# Reading an antibody interface, swap by swap

The starting design is an antibody Fv modelled against a DUF4279 domain-containing protein from Photorhabdus. Its heavy chain sits over an acidic helix and the loop that follows, while its light chain meets a loop near the start of the target. All structures and effects on binding here come from a structure prediction model, so they are presumably sensible guesses but not measurements.

Target: MTKSTVCVYFLISGDRLNPEDVTEKLAIQPTKYWVKGDPIPEKKRFRIDSCWLLSTGDEEFLDVGEQLGKILTLLQGKKKVLVKLADEYELDYQFNIVIKIEEGVKPAINLDKTMIKELDELKAGLDIDLYIYS

Starting design: VH: QVQLVQSGAEVKKPGASVKVSCKASGYIFTKRNIHWVRQAPGQGLEWMGRINPEYDITKYAPRLQDRVTMTRDTSTSTVYMELSSLRSEDTAVYYCARTDYNKPGGLRVWGQGTTVTVSS VL: DVVMTQSPLSLPVTLGQPASISCKSSQSIVDSNGYIDLNWFQQRPGQSPRRLIYKISNRDSGVPDRFSGSGSGTDFTLKISRVEAEDVGVYYCMQYNKGKATFGQGTRLEIK

Numbering is sequential along each chain. Heavy-chain Arg50, Asn52 and Ile57 gather around the target's Asp87, and heavy-chain Arg32, Asn33 and Thr99 around its Glu90. Heavy-chain Tyr55 rests on target Val83, Ala86 and Lys123, while light-chain Asp31 and Asp37 form salt bridges with target Arg16.

## Round 1: Heavy-chain 101, light-chain 33

The first swaps are heavy-chain tyrosine 101 to lysine and light-chain asparagine 33 to glutamine. The tyrosine grazes target Asp15 and Asp49; the asparagine hydrogen-bonds to the target's Asn18 and Arg16 backbone.

The pair is predicted to strengthen binding and becomes the baseline, the design that later swaps build on. The longer glutamine reaches target Asp21 and Tyr89, while the lysine finds no steady partner. This round alone cannot divide the credit.

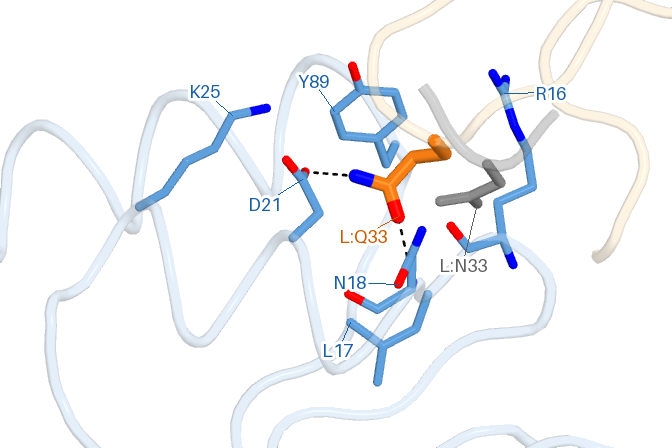
Light-chain asparagine 33 (gray) to glutamine (orange), with target Arg16, Asn18, Asp21 and Tyr89 in blue. These views use one predicted model apiece and draw its polar contacts as dashes; some don't hold up in repeat predictions, and the text doesn't count them.

## Round 2: Light-chain 33

Changing light-chain glutamine 33 back to asparagine shortens the side chain touching target Asn18, Asp21 and Tyr89.

The calculation favors this, making it the baseline. The asparagine regains its bond to the target's Arg16 backbone, suggesting that fit matters more than reach. Heavy-chain Lys101 is now the only difference from the start, so it helps by itself, perhaps through loose attraction to nearby acidic residues.

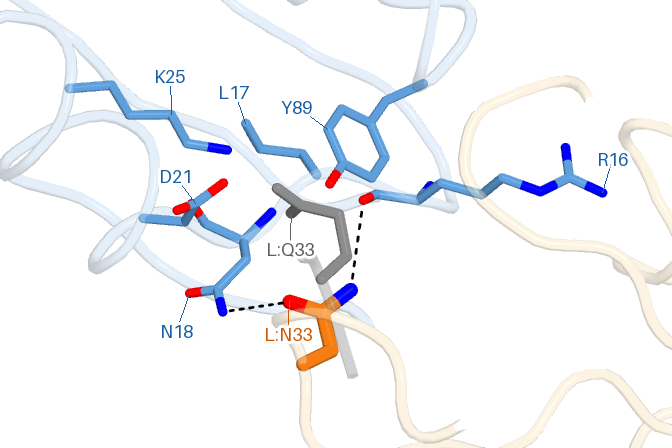
Light-chain glutamine 33 to asparagine, with target Arg16, Asn18, Asp21 and Tyr89.

## Round 3: Heavy-chain 52

Swapping heavy-chain asparagine 52 to serine replaces a hydrogen-bond partner of target Asp87.

This is expected to hurt, so the baseline stands. Serine hardly reaches the aspartate and is probably too short to keep the bond.

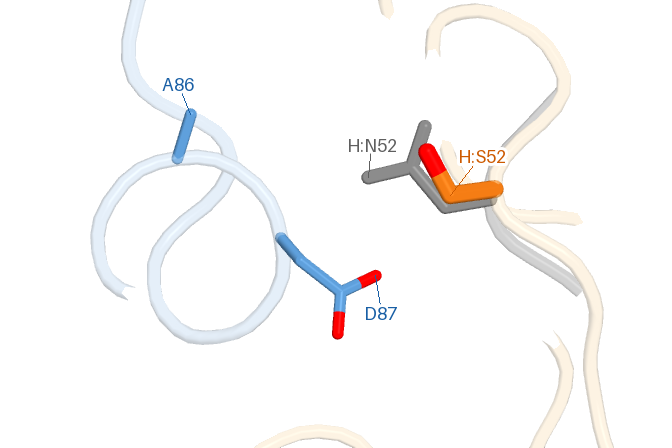
Heavy-chain asparagine 52 to serine, beside target Ala86 and Asp87.

## Round 4: Heavy-chain 32 and 57

Two heavy-chain swaps come together: arginine 32 to glutamate and isoleucine 57 to threonine. The arginine pairs with target Glu90, and the isoleucine leans against target Asp87.

The result is a poorer predicted binder. Threonine gains a hydrogen bond to Asp87, but the arginine's salt bridge disappears, as does the one from heavy-chain Lys31 to target Asp92. Adding negative charge beside this acidic patch is a plausible cause.

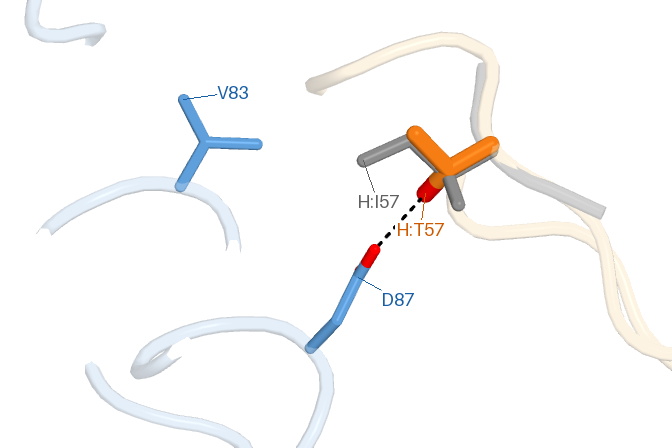
Heavy-chain isoleucine 57 to threonine, with target Val83 and Asp87.

## Round 5: Heavy-chain 32 and 101

This round changes heavy-chain arginine 32 to histidine and heavy-chain lysine 101 to tyrosine. The arginine bridges to target Glu90, while the lysine only brushes target Asp15.

The calculation disfavors the combination. Neither replacement holds a steady contact, and Glu90 also loses hydrogen bonds from heavy-chain Asn33 and Thr99. Undoing the helpful lysine could explain some or all of the decline.

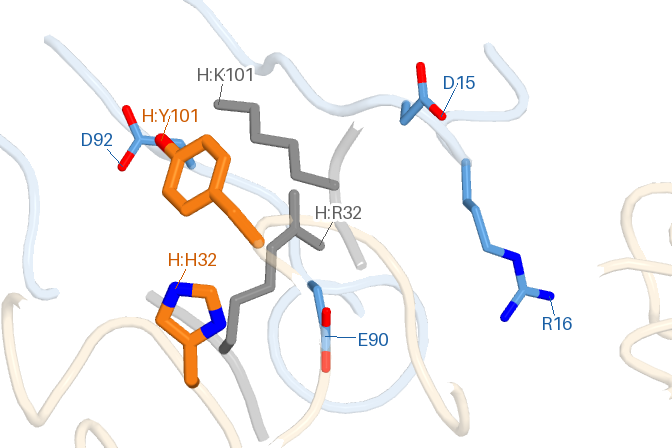
Heavy-chain arginine 32 to histidine and lysine 101 to tyrosine, with target Asp15 and Glu90.

## Round 6: Heavy-chain 31, light-chain 98

Next are heavy-chain lysine 31 to histidine and light-chain lysine 98 to tyrosine. The former lysine pairs with target Asp92; the latter skims target Glu88.

Predicted binding weakens. The tyrosine settles against target Tyr89, but that apparently cannot offset losing the Asp92 salt bridge and heavy-chain hydrogen bonds to target Glu90.

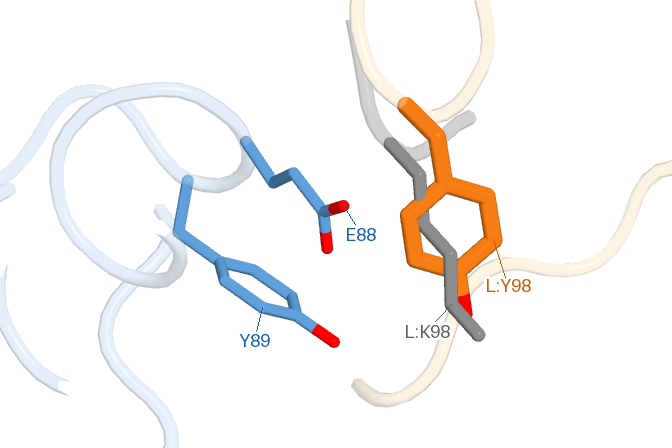
Light-chain lysine 98 to tyrosine, near target Glu88 and Tyr89.

## Round 7: Heavy-chain 32, light-chain 99

Heavy-chain arginine 32 to lysine accompanies light-chain glycine 99 to arginine. The outgoing arginine pairs with target Glu90, and the glycine scarcely meets target Glu88.

This is a far poorer predicted binder. Lysine keeps the charge but loses the salt bridge. The new arginine bonds to the backbone of Glu88, yet lies close to target Arg16, where like charges probably repel.

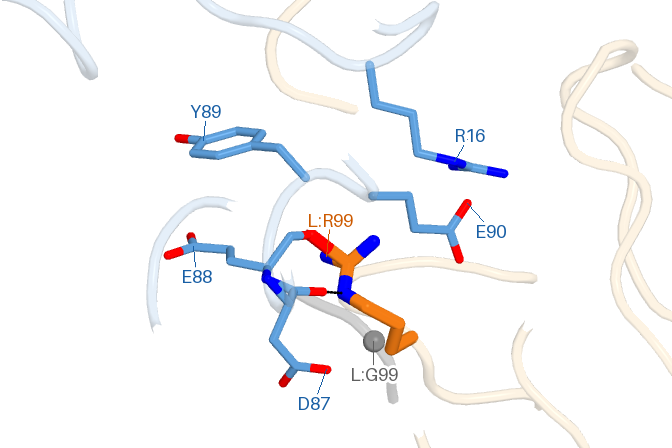
Light-chain glycine 99 to arginine, with target Arg16 and Glu88.

## Round 8: Heavy-chain 55

The swap is heavy-chain tyrosine 55 to valine. The tyrosine lies across target Val83, Ala86, Leu122 and Lys123 and hydrogen-bonds to the Leu122 backbone.

Binding is predicted to weaken sharply. Valine touches only Val83 and Lys123, the antibody shifts, and bonds to target Glu90 and Asp92 break. The large ring seems to anchor the whole arrangement.

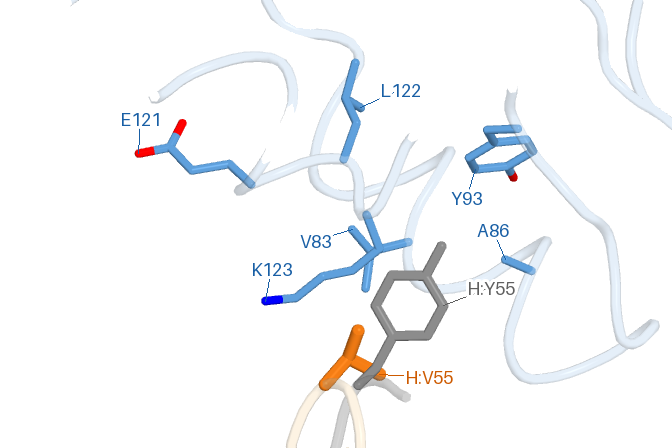
Heavy-chain tyrosine 55 to valine, with target Val83, Ala86, Leu122 and Lys123.

## Round 9: Heavy-chain 54, light-chain 33

Heavy-chain glutamate 54 to leucine comes with light-chain asparagine 33 to serine. The glutamate rests against target Lys123; the asparagine contacts the target's Asn18 and Arg16 backbone.

The pair is expected to help, and both swaps enter the baseline. Leucine keeps the Lys123 contact, possibly suiting that residue's hydrocarbon stem. Serine trades the Arg16 backbone bond for a hydrogen bond to Asn18. Either swap could supply the gain.

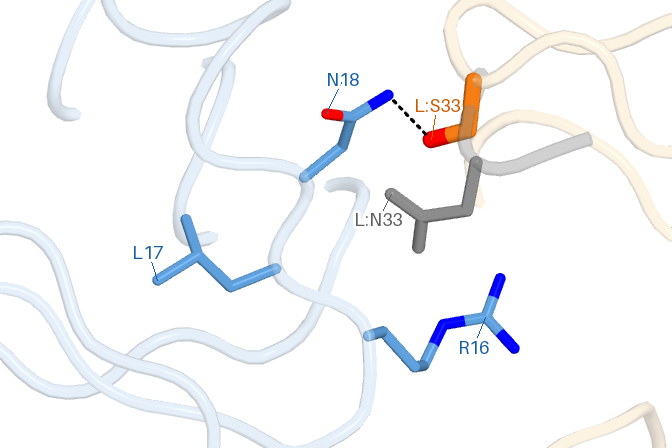
Light-chain asparagine 33 to serine, beside target Arg16, Leu17 and Asn18.

## Round 10: Heavy-chain 32 and 102

The heavy-chain swaps here are arginine 32 to lysine and asparagine 102 to serine. In this baseline, the arginine only grazes target Glu90, and the asparagine lightly touches target Asp15 and Lys36.

The variant is disfavored by the calculation. The lysine remains marginal, the serine's backbone bonds to Lys36, and heavy-chain Asn52 sits less snugly on target Asp87. These small changes offer no clear explanation.

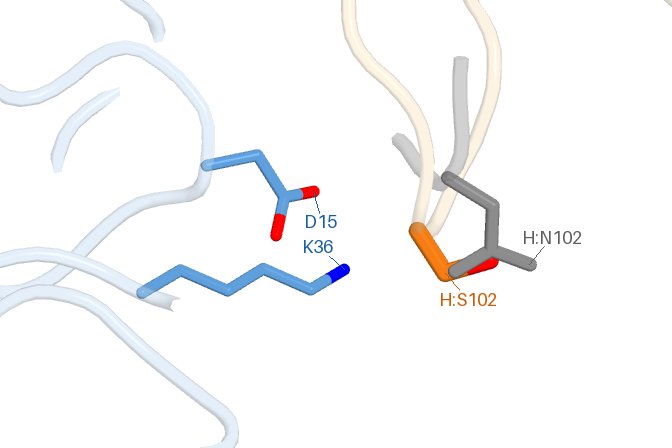
Heavy-chain asparagine 102 to serine, with target Asp15 and Lys36.

## Round 11: Heavy-chain 52, light-chain 98

Heavy-chain asparagine 52 to arginine is paired with light-chain lysine 98 to leucine. The asparagine bonds to target Asp87, and the lysine now lies against target Glu88.

The calculation strongly disfavors this design and cannot place it reliably on the target, so its contacts are unknown. Arginine may be too bulky for the space beside Asp87, though the leucine could also contribute.

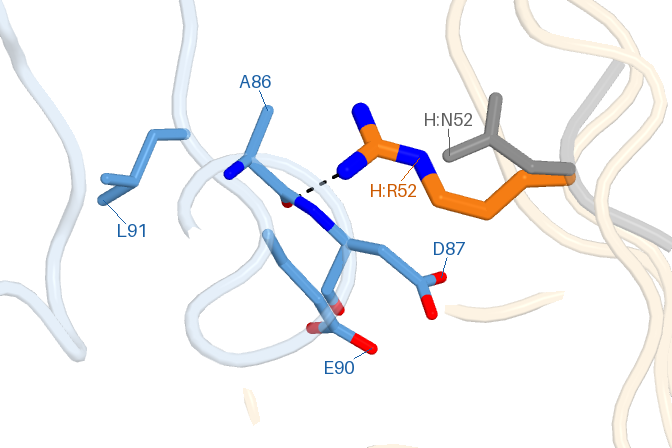
Heavy-chain asparagine 52 to arginine, with target Ala86, Asp87 and Glu90.

## Round 12: Heavy-chain 33, light-chain 32

This round takes heavy-chain asparagine 33 to glutamine and light-chain serine 32 to proline. The asparagine engages the target's Glu90 and Asp87 backbone; the serine hydrogen-bonds to target Asp21, Lys25 and Tyr89.

Together they are expected to hurt. Glutamine keeps the Asp87 bond but lets go of Glu90. Proline gains a backbone bond to target Asn18 but, lacking a hydroxyl, merely rests against Asp21 and Tyr89. The lost polar contacts are the likely cost.

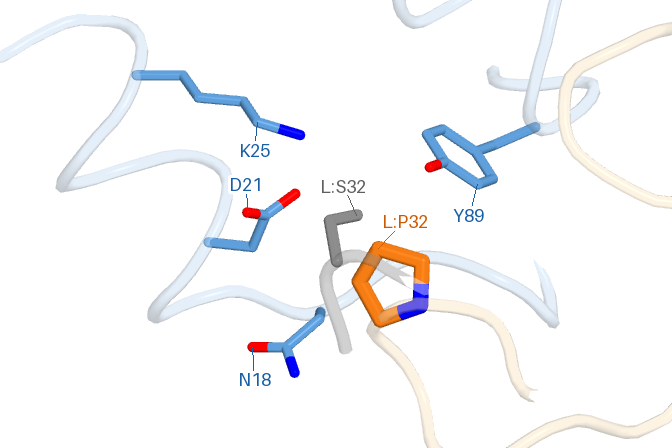
Light-chain serine 32 to proline, with target Asn18, Asp21, Lys25 and Tyr89.

## Round 13: Light-chain 96

Changing light-chain tyrosine 96 to histidine shrinks a ring that sits against target Arg16.

Predicted binding is about the same, and the baseline keeps its tyrosine. Histidine hardly meets Arg16, and light-chain Asp37 loses its salt bridge there, suggesting that these particular contacts contribute little.

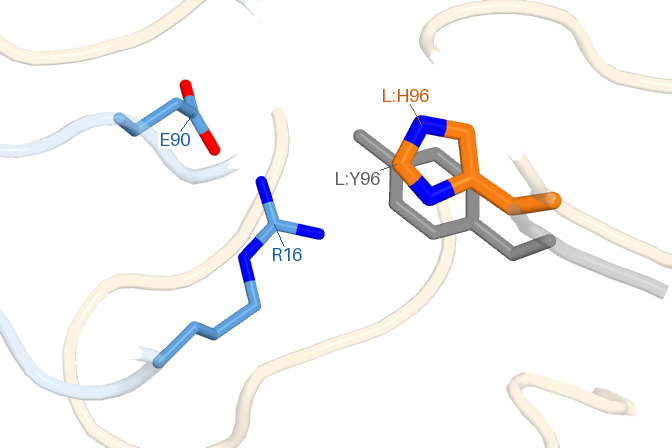
Light-chain tyrosine 96 to histidine, with target Arg16 and Glu90.

## Round 14: Heavy-chain 57 and 104

Heavy-chain isoleucine 57 to tyrosine joins heavy-chain proline 104 to glutamate. The isoleucine flanks target Asp87, while the proline just brushes target Arg16.

The swaps are predicted to weaken binding greatly. The contacts do not show why: tyrosine still meets Asp87, and glutamate only grazes target Asp15. Losing proline's rigidity or bringing two acids together might matter.

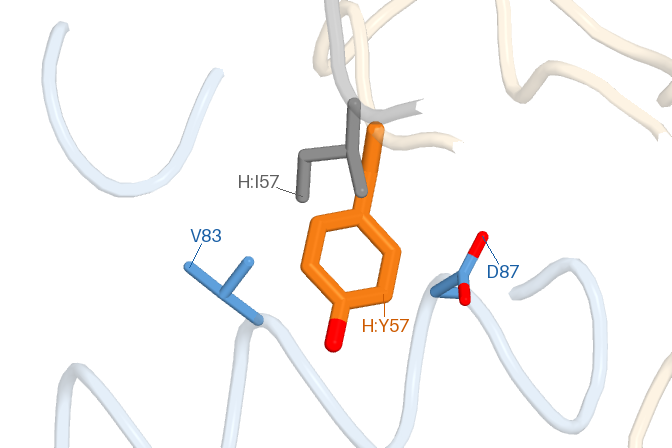
Heavy-chain isoleucine 57 to tyrosine, near target Val83 and Asp87.

## Round 15: Heavy-chain 54 and 101

Now come heavy-chain leucine 54 to tyrosine and heavy-chain lysine 101 to serine. The leucine lies along target Lys123, and the lysine skims target Asp15.

A much poorer predicted binder results, even though tyrosine adds a hydrogen bond to the Lys123 backbone. Serine stays at the fringe of Asp15. Direct contacts leave the drop unexplained, but the missing positive charge is a candidate.

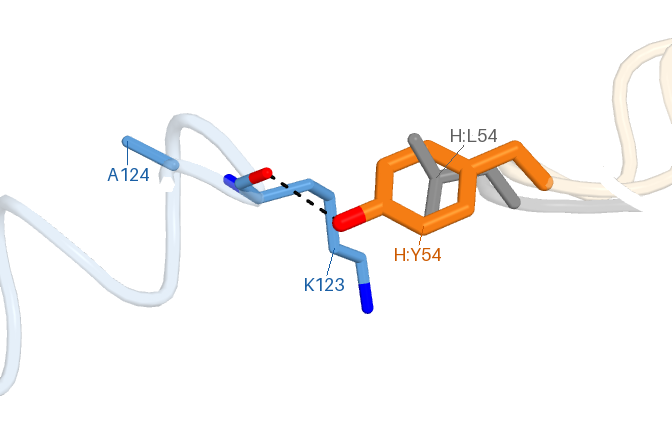
Heavy-chain leucine 54 to tyrosine, beside target Lys123 and Ala124.

## Round 16: Heavy-chain 50

Swapping heavy-chain arginine 50 to lysine replaces the salt-bridge partner of target Asp87.

This is expected to hurt badly. The bridge survives, although light-chain Ser32 loses its bond to target Asp21 and light-chain Tyr96 loosens from target Arg16. Charge alone seems insufficient: arginine's broad, flat tip may hold a geometry that lysine cannot.

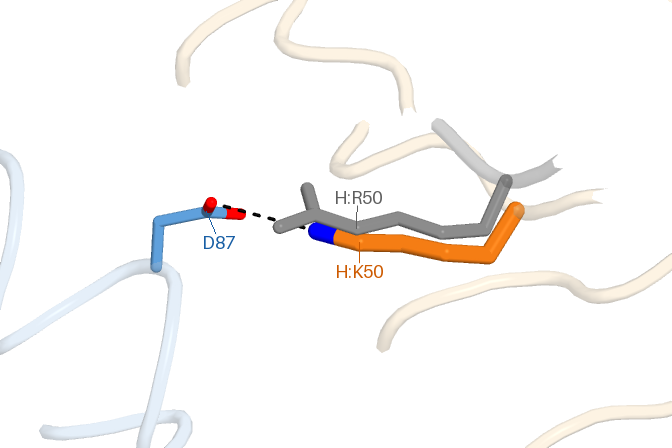
Heavy-chain arginine 50 to lysine, with target Asp87.

## What this target wants

The best design comes from round 9 and differs from the start at heavy-chain Leu54, heavy-chain Lys101 and light-chain Ser33. It is a far better predicted binder than the start, with moderate confidence in its modelled interface.

Final design: VH: QVQLVQSGAEVKKPGASVKVSCKASGYIFTKRNIHWVRQAPGQGLEWMGRINPLYDITKYAPRLQDRVTMTRDTSTSTVYMELSSLRSEDTAVYYCARTDKNKPGGLRVWGQGTTVTVSS VL: DVVMTQSPLSLPVTLGQPASISCKSSQSIVDSSGYIDLNWFQQRPGQSPRRLIYKISNRDSGVPDRFSGSGSGTDFTLKISRVEAEDVGVYYCMQYNKGKATFGQGTRLEIK

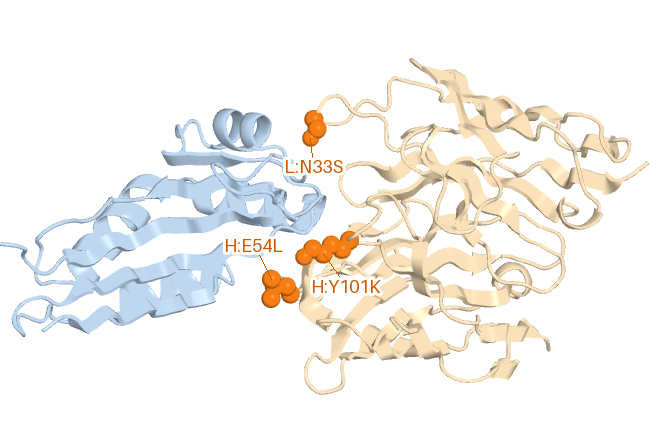
The final complex, with the target pale blue, the binder pale orange and side chains that differ from the start as orange spheres.

The clearest preferences come from single swaps in the heavy chain. The predictions favor a large tyrosine ring at 55 over the target's Val83, Ala86, Leu122 and Lys123, with arginine at 50 and asparagine at 52 holding target Asp87. They also prefer lysine to tyrosine at 101, even without a firm contact.

Paired swaps give more tentative support to heavy-chain Lys31 for target Asp92, heavy-chain Arg32 and Asn33 near target Glu90, and heavy-chain Leu54 against target Lys123. They also point to small polar side chains at light-chain 32 and 33.

The predictions favor avoiding shorter side chains at the heavy-chain anchors and, less certainly, added acids near the target's acidic surface or added positive charge beside its Arg16. Extra hydrogen bonds often appear in poorer predicted binders, so preserving the existing fit comes first.